Interviewer: The target is an HTH LytTR-type domain-containing protein from an unclassified Pseudomonas, possibly just one domain of it: MILKAYRDARFHYMNAREFAAFKADNKYLVGVTAGGREWLLQEGLTLKAIEALLPDMVRLNRGVLVKRALLTEIIRVRVGSNIAITVVTTVGNYTLARRNCVKTIVEIIEHNLRRKKARIYPLESPE

The starting minibinder is: QEEEVERMGAHSEKALNDLFDFAIDDYKENGMSKEILERVFKIFKRLSKYSSKAKRLLRKLKEFFSQ

Computed backbone of the complex, before any changes:
């Protein structure tokens, strides 16, 4: 799917797959590419629609989708008297909604098992 | 304010501990979808072949969710 994306007061046409993350910002979405550049996306896009279009995206909270492959770890950050659960990604750190924690850890582990089978379990092994 | 950072998911064993703890806590507070629970068990079953920790945590999960 090709999206209109705004940056530097110019329109660009980009494939939705070029974005590493999507963030809600008022009534617009912001797409983030792997290098960290941000693009204001065309009106009428919702995170729900992007989630349905791009099955490799993981919802971290009401306002953030990130590519599954870019989720690296979950950290606990103390903020005042509370503890925020935060997902570290290659394109930023984002608050993880409590109801999404198990699913997100599952996504991280499953991806690591697919991608790093030899690196996580270099001795698959048997013998 | 003090900022404490506890790393999760840096190694597979730490990720397994986190998954176990969050799965137990999430089920107690909110319940858990059948799909997510099946994926949790699949992860522990797969890793129990290679990790004694995963095998122990799998036994604890079976005890907690069976009744």
């Amino acid at each position: 799917m090709i999206l209109k994306a705004y940056r530097d007061a110019r329109f660009h046409y980009m494939n939705a797959r070029e974005f590493a993350a999507f963030k809600a910002d008022n009534k617009y979405l912001v797409g983030v590419t792997a290098g960290g550049r941000e693009w204001l996306l065309q009106e009428g896009l919702t995170l729900k629609a992007i989630e349905a279009l791009l099955p490799d995206m993981v919802r971290l909270n009401r306002g953030v989708l990130v590519k599954r492959a870019l989720l690296t770890e979950i950290i606990r950050v103390r903020v005042g008297s509370n503890i925020a659960i935060t997902v570290v990604t290659t394109v930023g750190n984002y608050t993880l909604a409590r109801r999404n924690c198990v699913k997100t850890i599952v996504e991280i582990i499953e991806h690591n098992l697919r991608r790093k089978k030899a690196r996580i379990y270099p001795l698959e092994s048997p013998e | 304010q003090e900022e404490e950072v506890e790393r999760m998911g840096a190694h597979s064993e730490k990720a397994l501990n986190d998954l176990f703890d969050f799965a137990i806590d999430d089920y107690k507070e909110n319940g858990m979808s059948k799909e997510i629970l099946e994926r949790v068990f699949k992860i522990f079953k797969r890793l129990s072949k290679y990790s004694s920790k995963a095998k122990r945590l799998l036994r604890k999960l079976k005890e907690f969710f069976s009744q």

Designer: Every structure and binding effect here is computed, and none is measured.

Interviewer: Would E2→Q, L16→F and Y50→F together count as affinity-maturing changes to the binder?

Designer: No, they are predicted to erode affinity. In the starting design, Y50 on helix 2 hydrogen-bonds to the target's E124, L16 on helix 1 grazes the target's I109, and E2, in a loop, has no lasting contact. Phenylalanine lacks the hydroxyl for that bond, but the mutant cannot be placed reliably on the target, so the cause stays open. The starting design remains the reference.

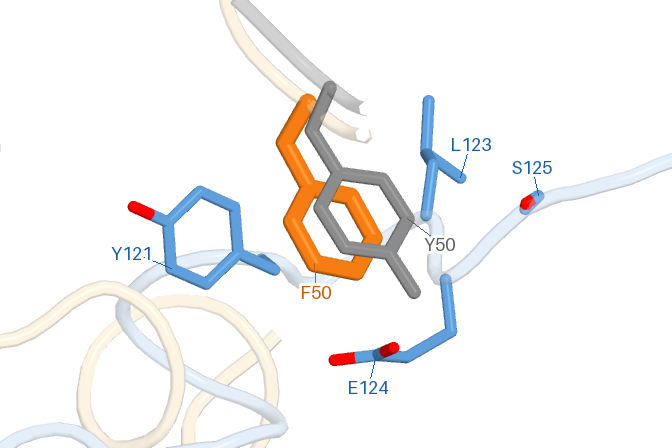
Y50→F overlaid on the earlier pose near target Y121, L123, E124 and S125, with the old side chain gray, the new one orange and target residues blue. Throughout, dashed lines are the polar contacts of just the one model drawn; the discussion ignores those that don't recur across predictions.

Interviewer: Say what L47→I does to the interaction with the target.

Designer: It tightens the predicted interaction. On helix 2, leucine only brushes the target's L113, while isoleucine lightly touches both I109 and L113. The binder also shifts its pose, so the branched side chain may help by changing how the helix sits. This mutant becomes the reference.

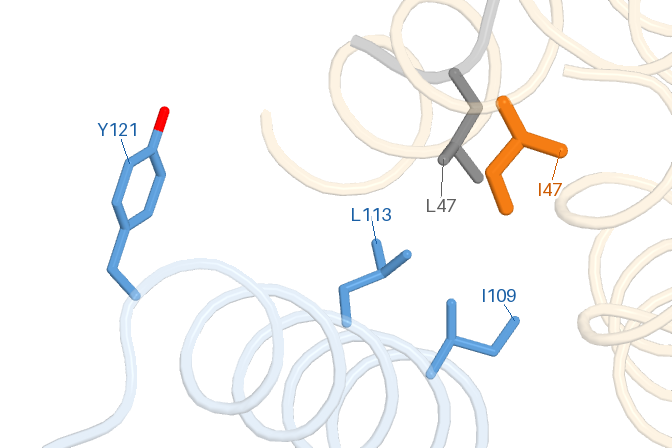
L47→I with target I109, L113 and Y121.

Interviewer: What happens to binding in the A15→L mutant?

Designer: It is expected to go up. Both residues lie against the target's I109 from helix 1, but leucine plausibly fills more of that hydrophobic surface. Elsewhere, the binder's H11 gains a hydrogen bond to the backbone of target T72, and the binder's F22 settles against target R98, which loses its salt bridge with the binder's E29. L15 is carried forward.

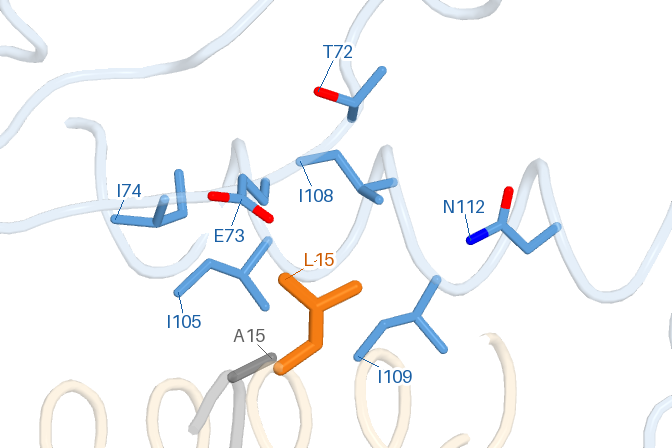
A15→L with target residues including I74, I105, I108 and I109.

Interviewer: Would F22→V be considered an affinity-maturing change?

Designer: No, predicted affinity falls. From helix 1, the ring spans the target's I85, R98, C101 and I105. Valine keeps C101 and I105 and picks up V102, but loses I85 and R98. Nearby salt bridges rearrange, and the new ones apparently cannot make up for the missing ring. F22 stays.

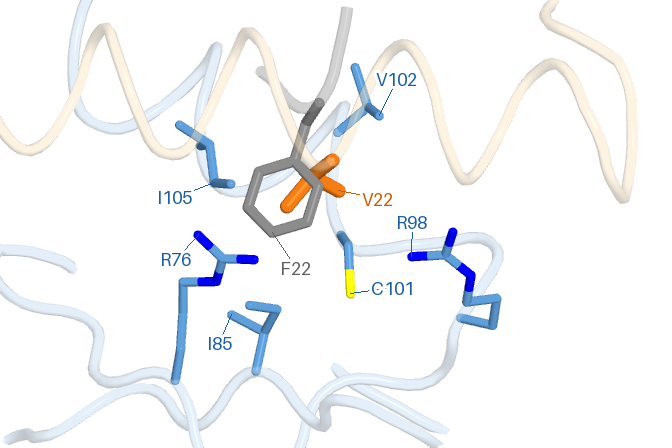
F22→V with target residues including I85, R98, C101 and I105.

Interviewer: Say what H11→R with D25→E does to the interaction.

Designer: The modelled interaction tightens. Both sit on helix 1. Arginine gives up histidine's hydrogen bond to the target's T72 backbone, but stays against E73 and forms a salt bridge with it. Glutamate, longer than aspartate, turns a glancing contact with the target's R98 into a salt bridge. Either charge pair could be responsible, and both changes enter the reference.

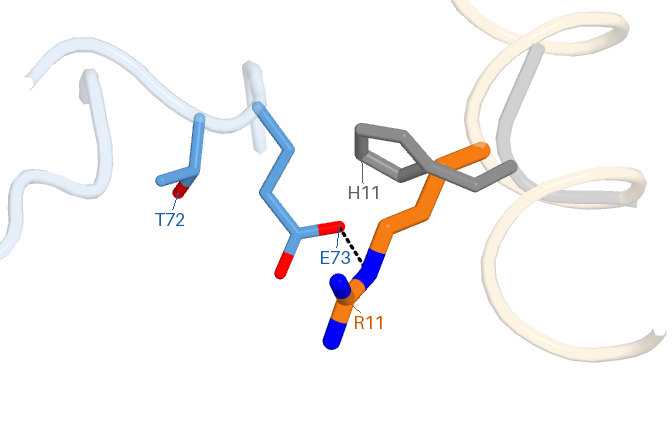
H11→R with target T72 and E73.

Interviewer: What happens to binding with L19→N, E25→M and Y50→E?

Designer: It is predicted to drop sharply, and no dependable pose emerges. In the reference, L19 on helix 1 nestles among the target's V102, I105 and V106, E25 pairs with R98, and Y50 skims Y121. A polar asparagine in that hydrophobic patch is a plausible culprit, but the charge at 25 and the ring at 50 disappear too. None of these changes is kept.

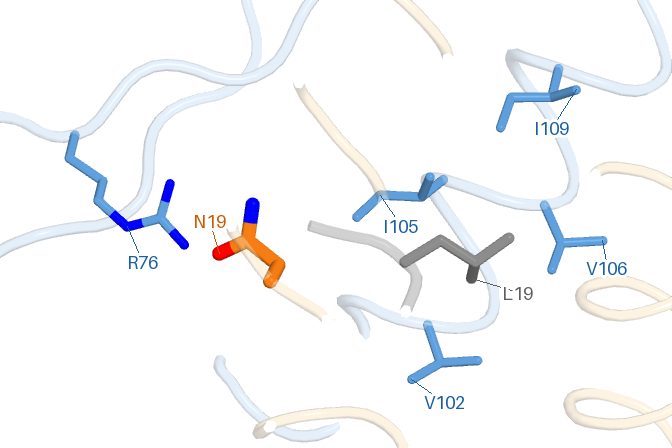
L19→N overlaid on the earlier pose, with target R76, V102, I105, V106 and I109.

Interviewer: Do M8→P, S12→M and I36→L together mature affinity?

Designer: Yes, according to the predictions. On helix 1, proline drops methionine's faint contact with the target's I120, and position 12 moves from the target's Y121 to I109. On helix 2, L36 keeps isoleucine's contact with target K103 and adds V102 and V106, while the binder's I47 now rests on L113. Better hydrophobic coverage of the target helix probably helps, though no single change can take the credit. This is the new reference.

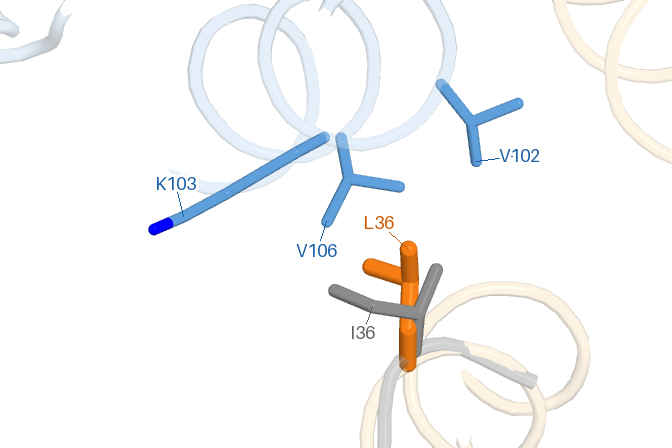
I36→L with target V102, K103 and V106.

Interviewer: Say what E3→F, D18→N and I47→F do to the interaction.

Designer: They loosen it in the model. D18, on helix 1, forms a salt bridge with the target's R76, whereas neutral asparagine only grazes I74, R76 and I105. F47 meets the target's L113 as isoleucine does, and F3, in a loop, just reaches R119. The binder's K14 and F22 also lose hydrogen bonds that involve backbone atoms. The missing charge is a reasonable suspect, but it is not isolated here. The reference stands.

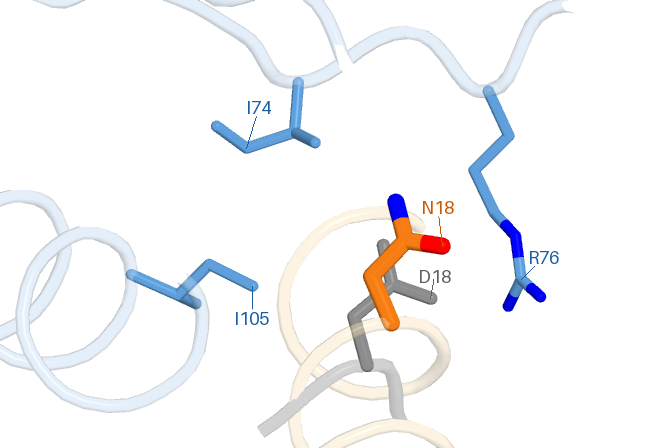
D18→N with target I74, R76 and I105.

Interviewer: What happens to binding with D18→Q alone?

Designer: It likely goes down, the model says. Glutamine trades the salt bridge with the target's R76 for a hydrogen bond to the I74 backbone. The binder's K14 loses its own bond to that backbone, and its L15 leaves target I105, though its L19 gains I109. A neutral amide seems a poor substitute for aspartate here, so D18 stays.

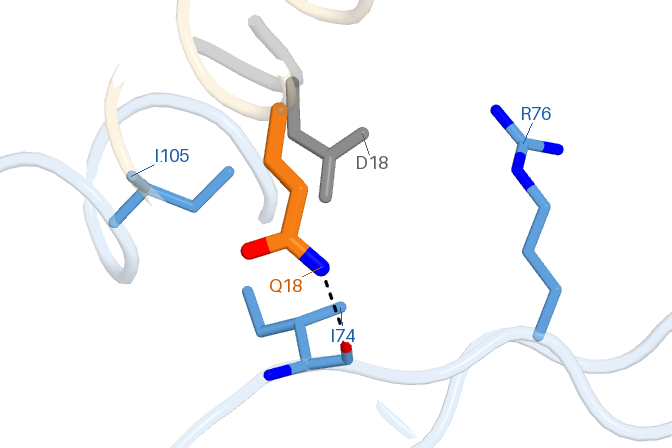
D18→Q with target I74, R76 and I105.

Interviewer: Would I43→V be an affinity-maturing change?

Designer: No, predicted affinity stays about flat. Isoleucine on helix 2 lies across the target's V106, I109 and E110, and the shorter valine retains only I109. That suggests the extra reach contributes little. With nothing gained, the reference keeps I43.

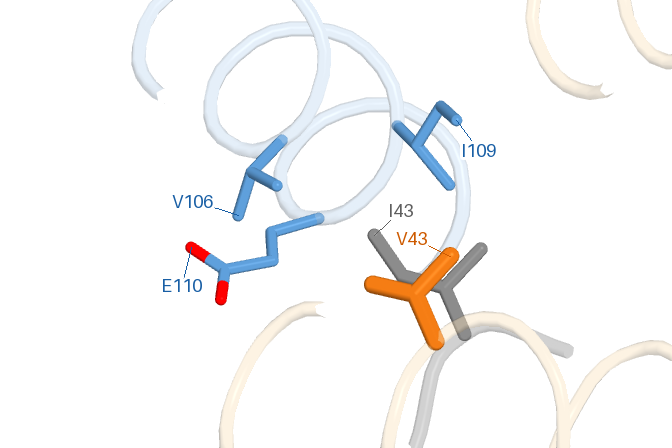
I43→V with target V106, I109 and E110.

Interviewer: Say what L19→F does to the interaction.

Designer: It is predicted to loosen it severely, leaving no trustworthy pose. Leucine fits among the target's V102, I105 and V106, and phenylalanine is also hydrophobic, so the problem is presumably size or shape. Together with the mutant containing N19, this suggests a snug site that suits an aliphatic side chain. L19 stays.

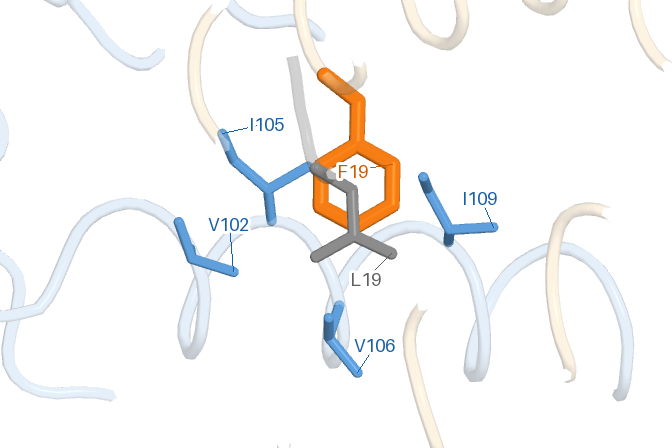
L19→F overlaid on the earlier pose, with target V102, I105, V106 and I109.

Interviewer: What happens to binding with K14→N and M32→I?

Designer: It is expected to stay roughly put. K14, on helix 1, hydrogen-bonds to the target's I74 backbone but sits near the like-charged R76. Asparagine gives up both the bond and the repulsion, which may cancel. In the loop, either residue at 32 only brushes target V102. The binder's I47 also slips off L113 with no evident net cost. Neither change is adopted.

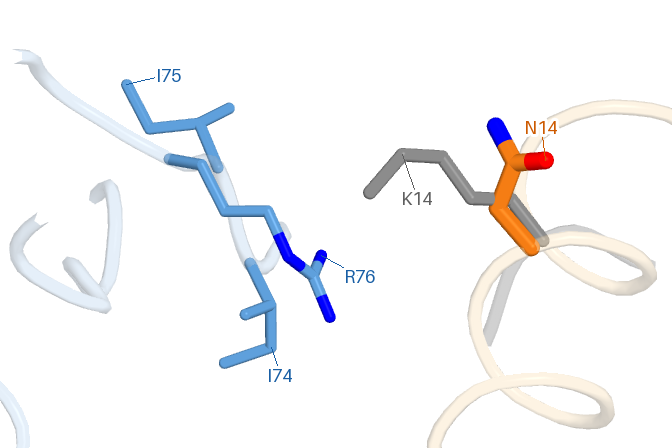
K14→N with target I74, I75 and R76.

Interviewer: Would D18→E, A23→L and E25→R together be affinity-maturing?

Designer: No, computed affinity erodes. All are on helix 1. E18 preserves the salt bridge with the target's R76, and L23, like alanine, scarcely reaches V102. R25 lies against the target's R98, putting like charges where there was a salt bridge. The binder's F22 loses its hold on R98, while its E29 pairs with that arginine. This mutant alone cannot show which change is costly, and the reference is unchanged.

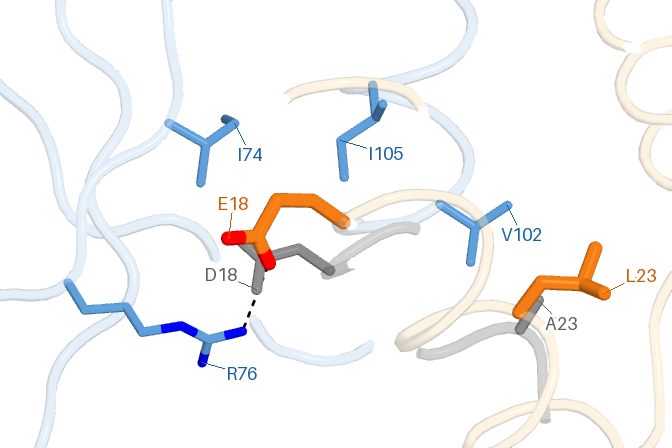
D18→E and A23→L with target I74, R76, V102 and I105.

Interviewer: Say what E25→R does to the interaction on its own.

Designer: Nothing notable; the predicted interaction holds. This time R25 makes no lasting contact. The target's R98 loses the binder's E25, D26 and F22 as partners and pairs with E29 instead. So the salt bridge from 25 looks replaceable, and the previous loss probably involves E18, L23 or the combination. The reference retains E25.

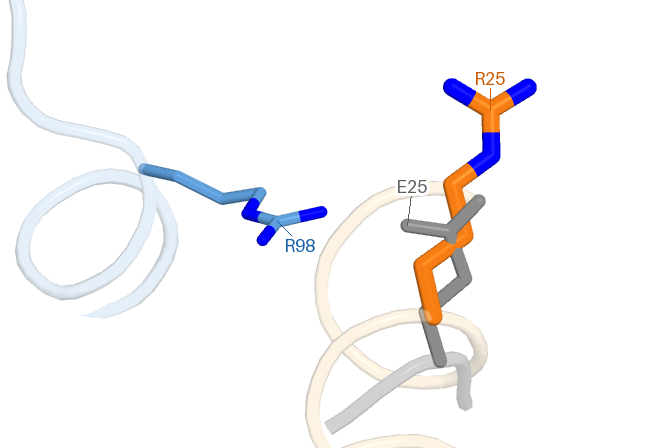
E25→R with target R98.

Interviewer: What happens to binding with D18→N, I47→F and K60→E?

Designer: The prediction is that it goes down. N18 hydrogen-bonds to the target's R76 in place of the salt bridge, F47 still meets L113, and position 60, on helix 3, stays clear of the target. The binder's K14 again loses its bond to the I74 backbone. The result fits a preference for charge at 18, but both mutants with N18 also carry F47, so their effects cannot be separated. Nothing is carried forward.

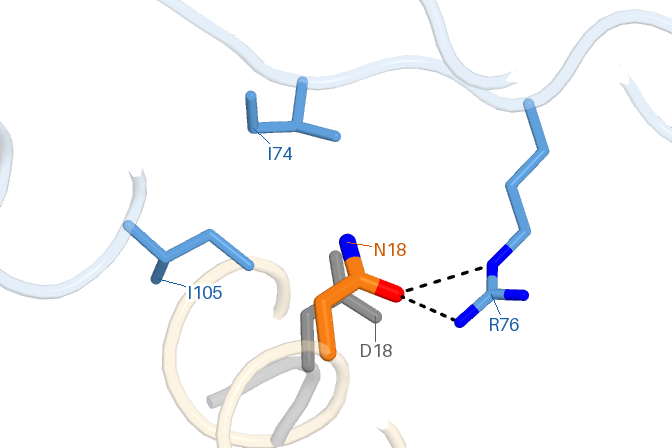
D18→N with target I74, R76 and I105.

Interviewer: Would D26→I be considered affinity-maturing?

Designer: No, it lowers predicted affinity. On helix 1, aspartate forms a salt bridge with the target's R98, while isoleucine leans on R98 and V102. The binder's E29 takes up the pairing, its F22 loses a backbone hydrogen bond to R98, and its L15 leaves I105. Since E25→R also breaks the D26 bridge at little cost, that loss alone is an incomplete explanation, and isoleucine may disturb how the helix sits. D26 stays.

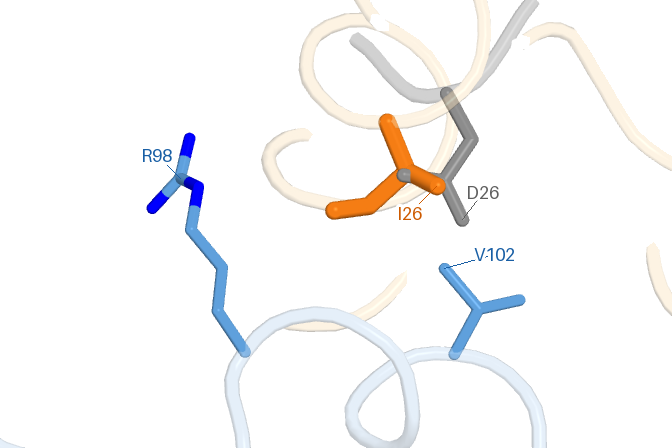
D26→I with target R98 and V102.

Interviewer: Say what L16→A does to the interaction.

Designer: It weakens the modelled interaction. Both residues merely graze the target's I109, and the binder's I47 comes away from L113, as it also does in the roughly neutral mutant with K14→N and M32→I. The contacts do not really explain the result. Leucine might help brace the binder's own helices, and it remains in the reference.

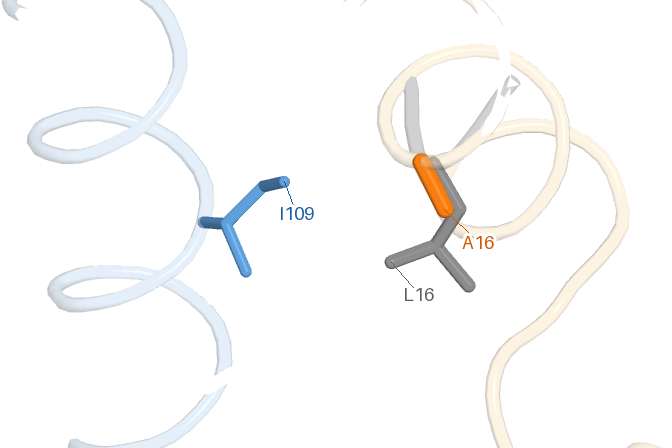
L16→A with target I109.

Interviewer: What happens to binding with L36→E and R46→F?

Designer: It is expected to fall. On helix 2, L36 covers the target's V102, K103 and V106, while glutamate keeps only V102 and forms no salt bridge with the lysine. Position 46 lies against target L113 as either arginine or phenylalanine. Lost hydrophobic cover at 36 is the more visible explanation, though F46 may contribute. Both changes are set aside.

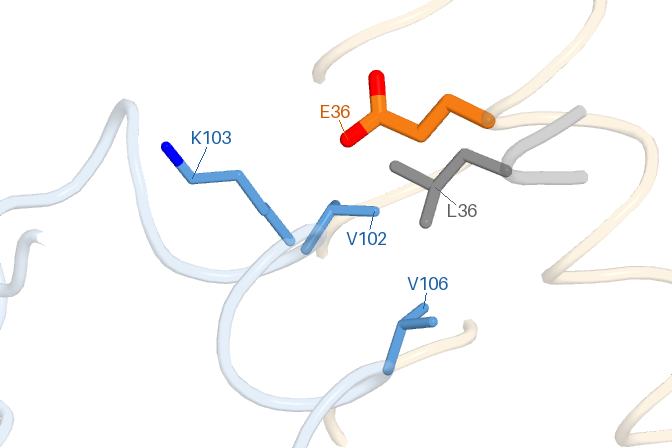
L36→E with target V102, K103 and V106.

Interviewer: Which design comes out best overall?

Designer: The one combining M8→P, H11→R, S12→M, A15→L, D25→E, I36→L and L47→I. It has a confidently modelled interface and is predicted to bind far better than the starting design: QEEEVERPGARMEKLLNDLFDFAIEDYKENGMSKELLERVFKIFKRISKYSSKAKRLLRKLKEFFSQ

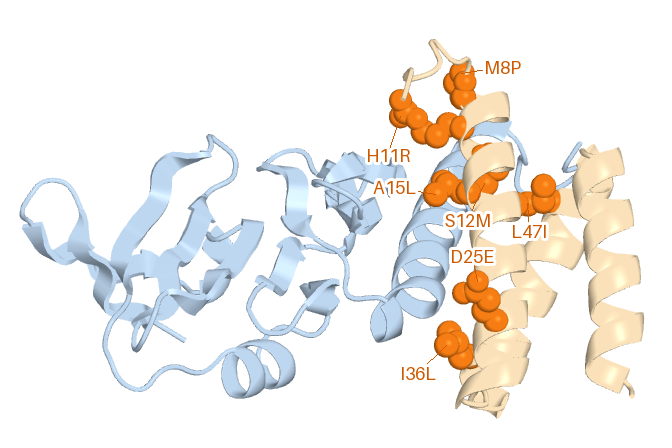
The final complex, with the target pale blue, the binder pale orange and side chains that differ from the start as orange spheres.

Interviewer: What does this target want from a binder?

Designer: The predictions favor hydrophobic cover along the target helix that carries V102, I105, V106, I109 and L113. On the binder's helix 1, that means leucine at 15, leucine at 19 and a large ring at 22 reaching the target's I85 and C101. On helix 2, isoleucine is favored at 47, and 43 accepts isoleucine or valine. The binder's M12 and L36 extend this surface, although their benefit appears only in combination with other changes.

Around that core, the predictions favor complementary charges, most clearly the binder's D18 facing target R76. The best design also sets R11 against target E73, R39 against E107 and E110, and E25 and D26 against R98, though the charge at 25 looks dispensable. Its R46 and Y50 rest on the target's L113 and Y121, with no change isolating either.

The single changes to avoid, by these predictions, are phenylalanine at 19 above all, then valine at 22, glutamine at 18, isoleucine at 26 and alanine at 16. Asparagine at 18 or 19 and glutamate at 36 also look unfavorable, but that evidence comes only from combined mutants.